Researcher: The binder covers a largely helical, leucine-rich surface on a DNA binding HTH domain-containing protein from Vibrio.

The target, possibly one domain of that protein, is: MTELFHRRTLIKQLNTLLDPTRHDMKSTPDMSWVLPMLRDTLFEETLRLANGNQREAAQMLGVSRGTYAKHIKRITTL

The starting minibinder, 83 residues long, is: SEAERLAEEFDRLADEAERLADRMGEDDPEATHRLYELVAEMAILILDIFEEVVKNGGKLRSLLDRAWDRFERIINKILRKQQ

Predicted structure:
Amino acid sequence: MTELFHRRTLIKQLNTLLDPTRHDMKSTPDMSWVLPMLRDTLFEETLRLANGNQREAAQMLGVSRGTYAKHIKRITTL
Amino acid sequence: SEAERLAEEFDRLADEAERLADRMGEDDPEATHRLYELVAEMAILILDIFEEVVKNGGKLRSLLDRAWDRFERIINKILRKQQ
């Protein structure tokens, strides 16, 4: 069930951003990771929605198949 | 449609987030905390908008693109003020 992992992982990371601000309102945690992680989450979710078909996933996301394949390879090889 | 409803909610949050981000350089911890809450909510809404656009065969894709561009601008403004 990879869809729950990707969405849950993003939500969990967002909560780690919020936790310091809940107890110290002067806290300003770094959020430079938010856009890259959201983008990666979108790529992963499109693959799930396309049942592993990268061509369909690329079409859903509006990027070239080559761009999609490159990003997915980067994400999955970490 | 659901995508339009979600995009309207995103825009409401983004309106508030932009106002708070403009003031972030000031010493206002309550506004800063609210801004972080809005950032988290907006990120989740972008996922929801994306799913709805996909369900509609890509129709209303411009709603996703505009929400993404707006979110990116807000995040970049926040990051610049944290430097």
């Amino acid at each position: 069930m990879t869809e729950l992992f990707h969405r849950r992982t993003l939500i969990k990371q967002l909560n780690t951003l919020l936790d310091p601000t809940r107890h110290d309102m002067k806290s300003t945690p770094d959020m430079s990771w938010v856009l890259p992680m959201l983008r990666d989450t979108l790529f992963e979710e499109t693959l799930r929605l396309a049942n592993g078909n990268q061509r369909e996933a690329a079409q859903m996301l509006g990027v070239s198949r080559g761009t999609y394949a490159k990003h997915i390879k980067r994400i999955t090889t970490l | 449609s659901e995508a339009e409803r979600l995009a309207e909610e995103f825009d409401r949050l983004a309106d508030e987030a932009e106002r708070l981000a403009d003031r972030m350089g000031e010493d206002d911890p309550e506004a800063t905390h609210r801004l972080y809450e809005l950032v988290a909510e907006m990120a989740i809404l972008i996922l929801d908008i994306f799913e709805e656009v996909v369900k509609n065969g890509g129709k209303l894709r411009s709603l996703l693109d505009r929400a993404w561009d707006r979110f990116e601008r807000i995040i970049n403004k926040i990051l610049r003020k944290q430097q």

Modeller: The structures and the effects on binding are computed estimates, untested by experiment. Each mutant is compared with the parent sequence, meaning the best design so far, and residues are the binder's unless marked as the target's.

Researcher: Is binding increased, decreased or unchanged by F50L?

Modeller: Increased, in the prediction. In helix 2, F50 lies against target L42, T46 and L49. The smaller leucine meets target L42 and E45, and I46 also reaches target L42, although A43 and I44 lose target L14. Leucine may let the helix settle differently while keeping the site nonpolar. F50L joins the parent sequence.

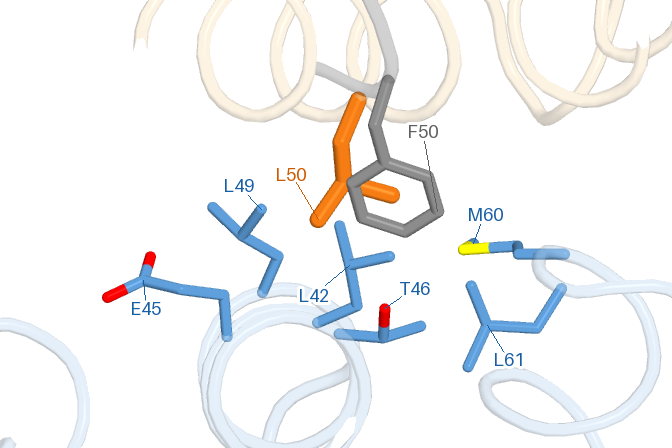
F50L near target L42, E45, T46 and L49, with the old side chain gray, the new one orange and target residues blue. Each close-up shows one of several predicted models, with close polar atoms joined by dashes; the text counts only contacts that most of the models share.

Researcher: How does binding shift, if at all, with E8K?

Modeller: No real shift is predicted. Position 8 is in helix 1, where neither glutamate nor lysine makes lasting contact with the target, which probably explains why reversing the charge matters little. E8 stays.

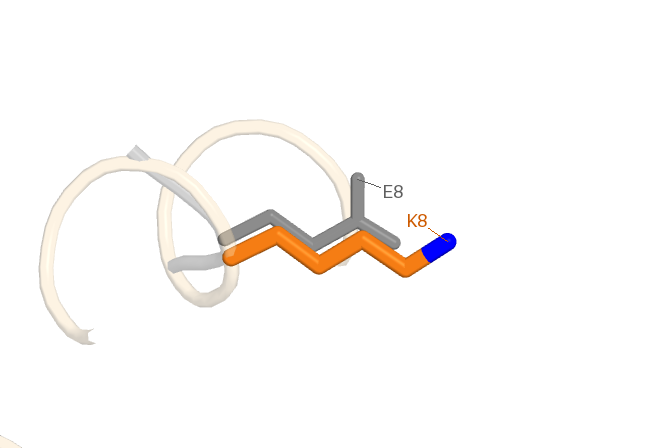
E8K, with no target residue close enough to draw.

Researcher: Is F71I affinity-enhancing, affinity-reducing or neutral?

Modeller: Neutral, as modelled. F71, in helix 3, rests on target V34, L35 and L38, whereas isoleucine only grazes the two leucines. New contacts from A43 to target L38 and from I75 to target M31 may compensate. The parent sequence keeps F71.

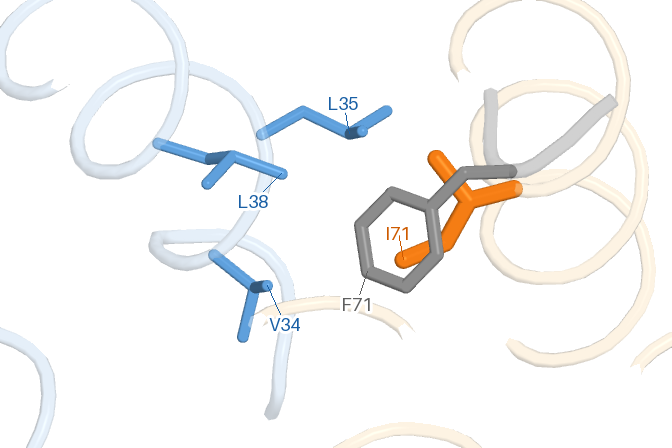
F71I beside target V34, L35 and L38.

Researcher: Does W68Y reduce affinity?

Modeller: No, predicted affinity stays about level. W68, in helix 3, spans target L35, L38, R39 and L42. The smaller tyrosine retains target L38 and L42, suggesting that a ring over those leucines is enough. W68 remains.

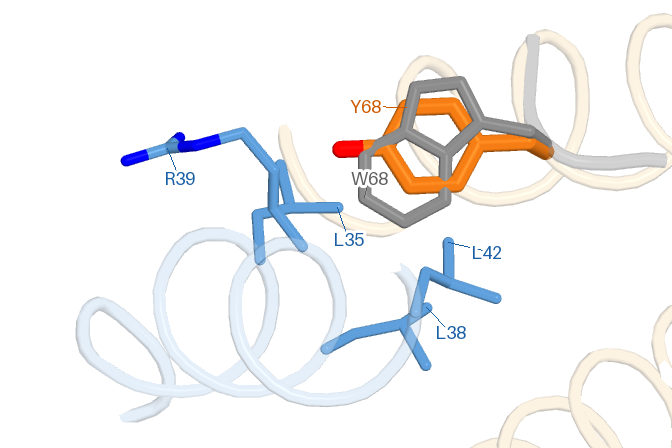
W68Y beside target L35, L38, R39 and L42.

Researcher: What affinity change is expected from I44L with E72L?

Modeller: A predicted increase. In the parent sequence, I44 in helix 2 has no steady partner, but leucine reaches target R7, L10, I11 and L14. Branching farther from the backbone may suit that mostly nonpolar patch. In helix 3, position 72 touches target L35 before and after, now without a charge. Either mutation could be responsible, and both are carried forward.

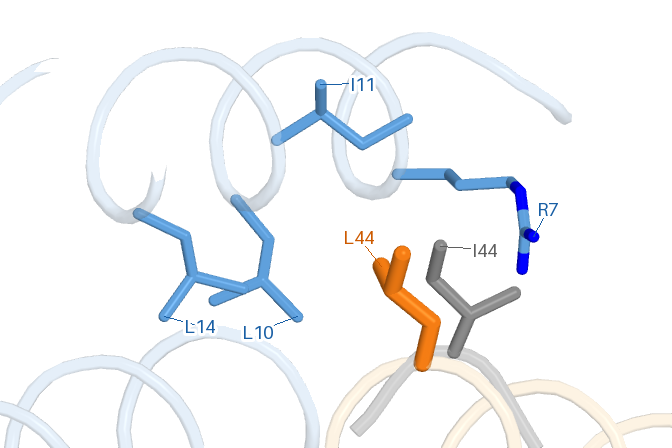
I44L beside target R7, L10, I11 and L14.

Researcher: Do D48F and L79Q together leave binding increased, decreased or unchanged?

Modeller: Greatly decreased, by prediction. D48 in helix 2 forms a salt bridge with target R7, and L79 in helix 3 covers target M31 and S32. The mutant has no reliable placement, so its contacts are unknown. Losing the charge pair or making a nonpolar contact polar could each hurt. Neither mutation is kept.

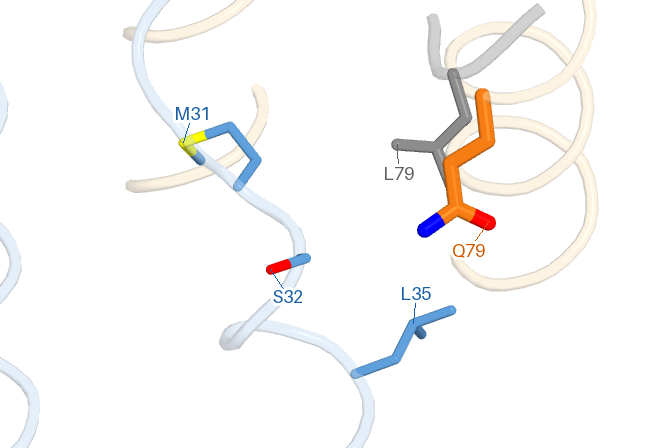
L79Q near target M31, S32 and L35.

Researcher: Which way, if any, does binding shift with L47N and I75D?

Modeller: Sharply downward in the model. L47 in helix 2 lies against target R7, T41 and E45, and I75 in helix 3 against target V34 and L35. No dependable bound arrangement emerges. Burying polar groups, especially aspartate beside valine and leucine, plausibly strips away water with little in return. Both are dropped.

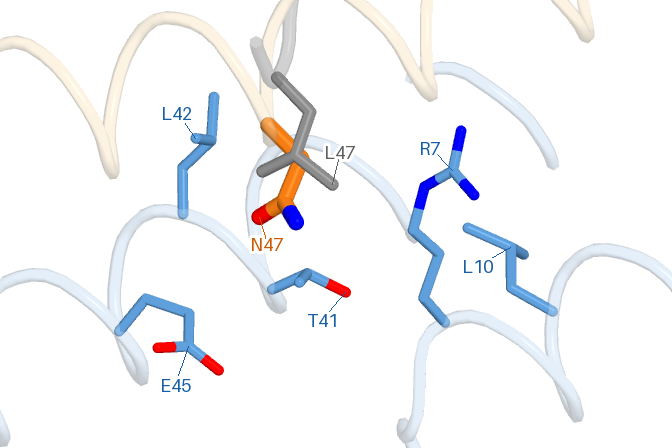
L47N near target R7, T41 and E45.

Researcher: How would you class P29E with L47R: enhancing, reducing or neutral?

Modeller: Strongly affinity-reducing, as computed. The binder's P29, early in helix 2, touches target M25 and K26. Arginine at 47 might pair with target E45, but would also bring bulk and positive charge near target R7. The mutant's position is too uncertain to settle that or separate the mutations, and the parent sequence stands.

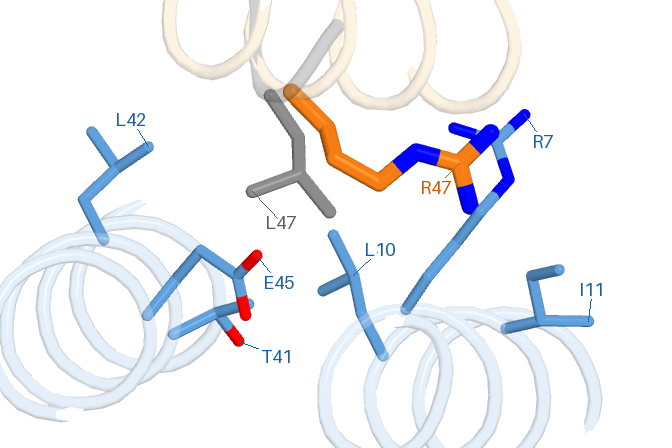
L47R, laid onto the parent sequence's pose, near target R7, T41 and E45.

Researcher: Does L44E with L60E reduce affinity?

Modeller: Yes, predicted affinity falls steeply. E44 gains a salt bridge with target R7 and still touches target I11, but gives up target L10 and L14. Position 60, in a loop, has no steady target contact either way. The charge pair may not repay the lost nonpolar packing, though L60E could also affect the binder's fold. Neither is adopted.

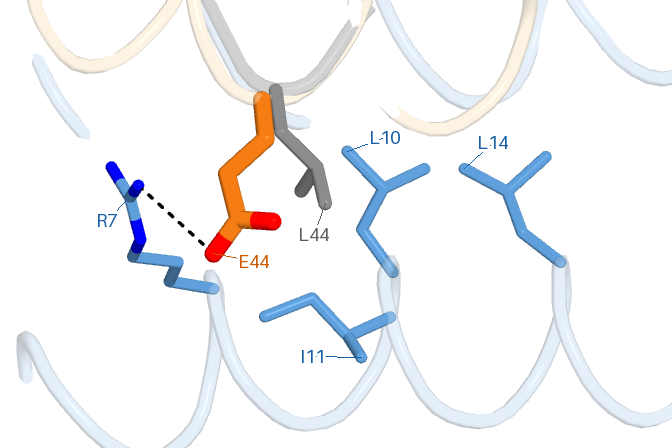
L44E beside target R7, L10, I11 and L14.

Researcher: What is the expected change for Y36L with E51M?

Modeller: A large decrease in predicted affinity. Both sit in helix 2. Y36 nestles among target L18, T21, P29 and M31, while E51 lies near the like-charged target E45. Removing that repulsion looks helpful, so I suspect the lost ring, but the mutations come together and the new contacts are unresolved. Both are discarded.

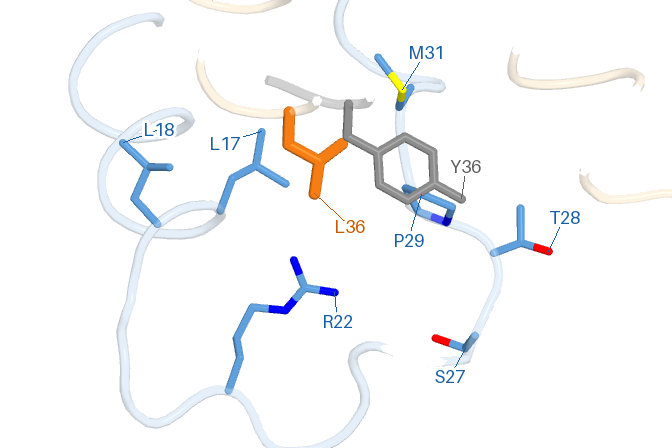
Y36L near target L18, P29 and M31.

Researcher: Is binding increased, decreased or unchanged with A43V and R61V?

Modeller: Decreased, by a wide computed margin. A43 in helix 2 sits against target L38. R61 in helix 3 hydrogen-bonds to the backbone of target M60 and L61. Valine could crowd the first site, and its side chain cannot make the bonds at the second, though no trustworthy complex confirms either explanation. Neither mutation goes forward.

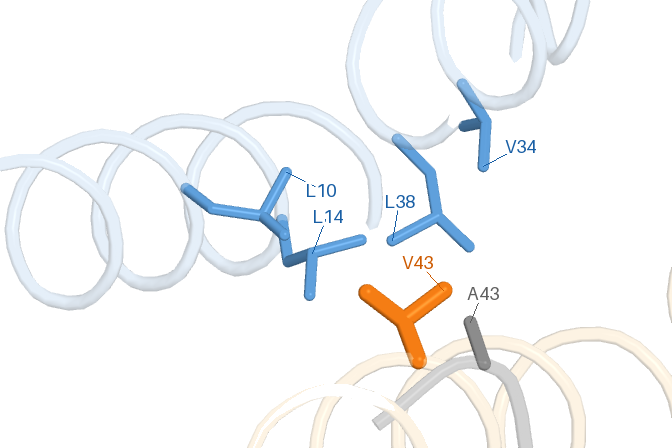
A43V near target L10, L14, V34 and L38.

Researcher: Does binding shift at all with F71Y?

Modeller: Not appreciably, in the prediction. Tyrosine covers target V34, L35 and L38 just as phenylalanine does, and its hydroxyl gains no evident partner. This site appears to accept several sizeable, mostly nonpolar side chains. F71 stays.

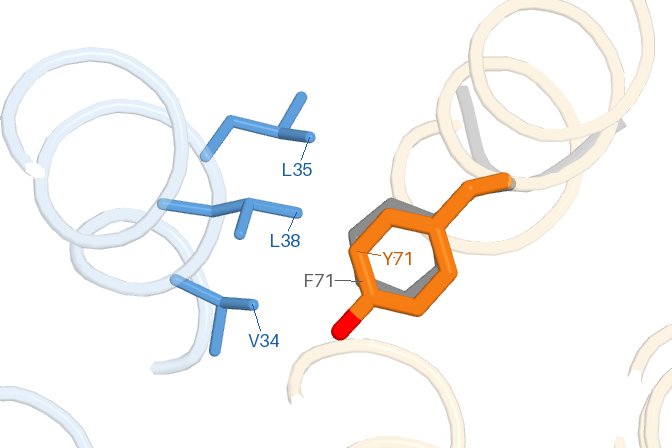
F71Y beside target V34, L35 and L38.

Researcher: Would you call H33Q affinity-enhancing, affinity-reducing or neutral?

Modeller: Severely affinity-reducing, as modelled. H33 in helix 2 hydrogen-bonds to the backbone of target T21 and leans on target T21, R22 and M25. With glutamine, the binder cannot be placed with confidence. Glutamine can hydrogen-bond too, so the flat ring's fit may be what matters. As a lone mutation, this points directly at H33, which is retained.

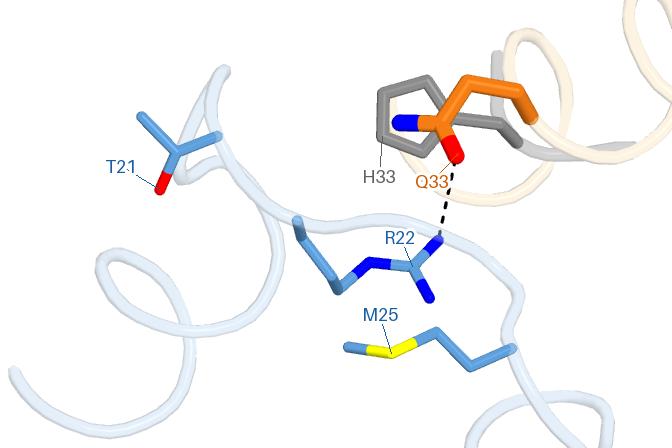
H33Q beside target T21, R22 and M25.

Researcher: Do R61Y and Q82M reduce affinity?

Modeller: Yes, the predicted loss is large. Toward opposite ends of helix 3, R61 bonds to the backbone of target M60 and L61, and Q82 to that of target P29. Methionine lacks glutamine's hydrogen-bond donor, and tyrosine is more rigid than arginine, so both anchors may be lost, although the bound geometry is uncertain. The parent sequence is unchanged.

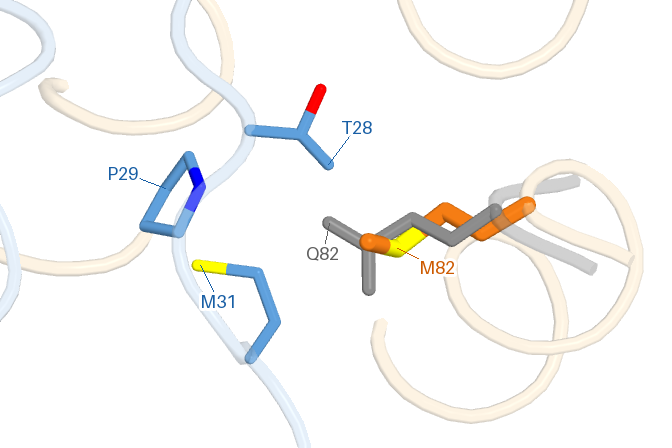
Q82M, laid onto the parent sequence's pose, near target T28, P29 and M31.

Researcher: What affinity change should I expect from R61K?

Modeller: None to speak of is predicted. Lysine loses the bond to target M60 but still touches target L61 and bonds to its backbone. A long, flexible, positive donor seems sufficient. R61 stays.

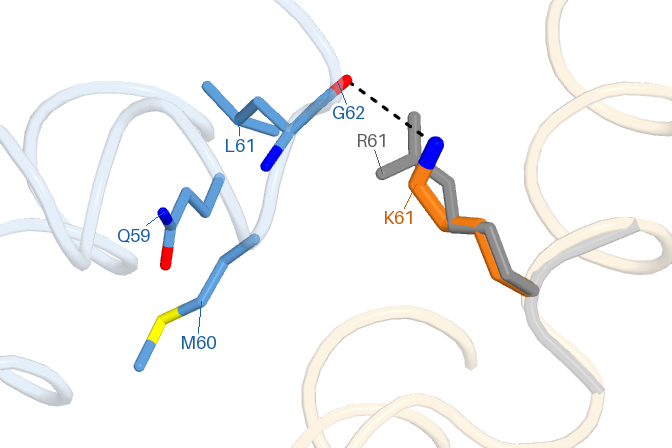
R61K near target Q59, M60, L61 and G62.

Researcher: For V54S with I78F, is binding increased, decreased or unchanged?

Modeller: Much decreased, in the model. V54 in helix 2 meets target L49 and M60, and I78 in helix 3 meets target M31. Serine offers less nonpolar surface and phenylalanine may be too bulky, but without a credible pose both ideas remain inferences. Neither mutation is kept.

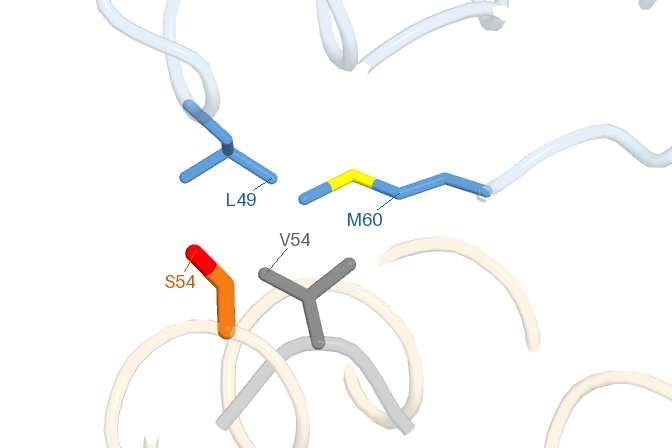
V54S beside target L49 and M60.

Researcher: How does binding shift, if at all, when L44E is paired with W68Y?

Modeller: It is predicted to shift far downward. E44 keeps only target I11, with no salt bridge this time. Y68 holds target L38 and L42 but loses target R39, and H33 loses its bond to target T21. Since W68Y alone is neutral in an earlier parent sequence, and both L44E mutants fare badly, glutamate is the likelier cause. Both are set aside.

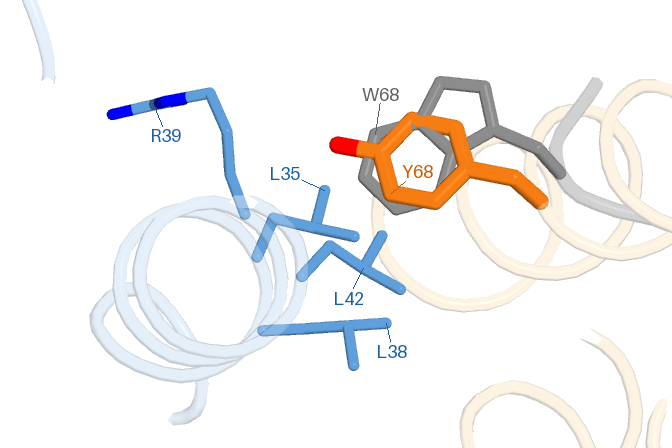
W68Y near target L35, L38, R39 and L42.

Researcher: Is A43N with I78T enhancing, reducing or neutral for affinity?

Modeller: Heavily reducing, by computation. Asparagine brings a larger, polar group to where A43 meets target L38, and threonine offers target M31 less hydrocarbon than I78 does. Either could disturb the packing, but the mutant's contacts cannot be assigned. A43 and I78 remain.

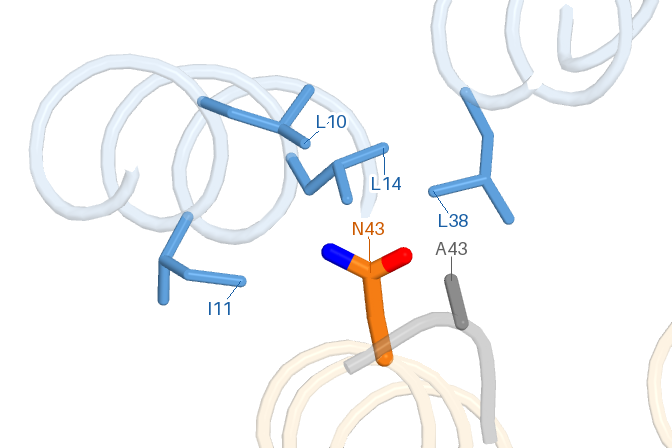
A43N near target L10, I11, L14 and L38.

Researcher: Does L47I reduce affinity?

Modeller: No, it leaves modelled affinity about as it is. Isoleucine keeps target R7 and T41, loses target E45 and adds target L10, L38 and L42. The extra contacts bring no clear gain, and the structure doesn't explain why. L47 stays.

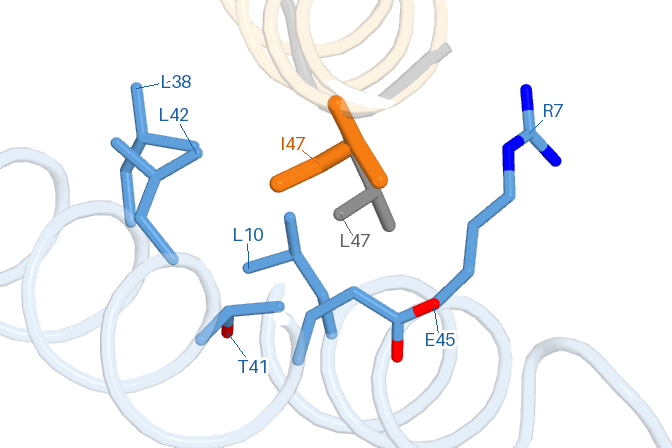
L47I among target R7, L10, L38, T41, L42 and E45.

Researcher: Which design is best overall?

Modeller: The one carrying F50L, I44L and E72L. It is predicted to bind far better than the starting design, with a confidently modelled interface.

Its sequence is: SEAERLAEEFDRLADEAERLADRMGEDDPEATHRLYELVAEMALLILDILEEVVKNGGKLRSLLDRAWDRFLRIINKILRKQQ

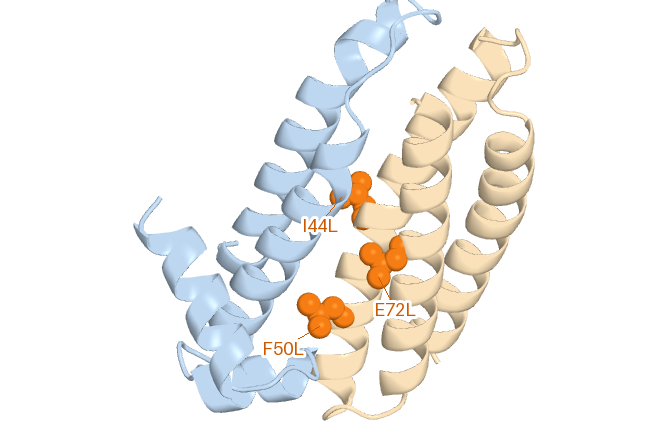
The final complex, with the target pale blue, the binder pale orange and the side chains changed by F50L, I44L and E72L as orange spheres.

Researcher: What does this target want from a binder?

Modeller: The predictions favor a nonpolar face across helices 2 and 3, with leucine rather than phenylalanine at 50, and leucines at 44 and 72, supported as a pair. Position 47 accepts leucine or isoleucine, 68 tryptophan or tyrosine, and 71 phenylalanine, tyrosine or isoleucine. Around that face, they favor histidine at 33 and arginine or lysine at 61, both bonding to the target's backbone.

Evidence from paired mutations is less certain, but supports keeping a small A43, aromatic Y36, nonpolar V54, I75, I78 and L79, and the polar links from D48 and Q82. The predictions argue against glutamine at 33 and against polar or charged residues within the nonpolar face, especially at 44 and 47, even when an opposite charge lies nearby on the target.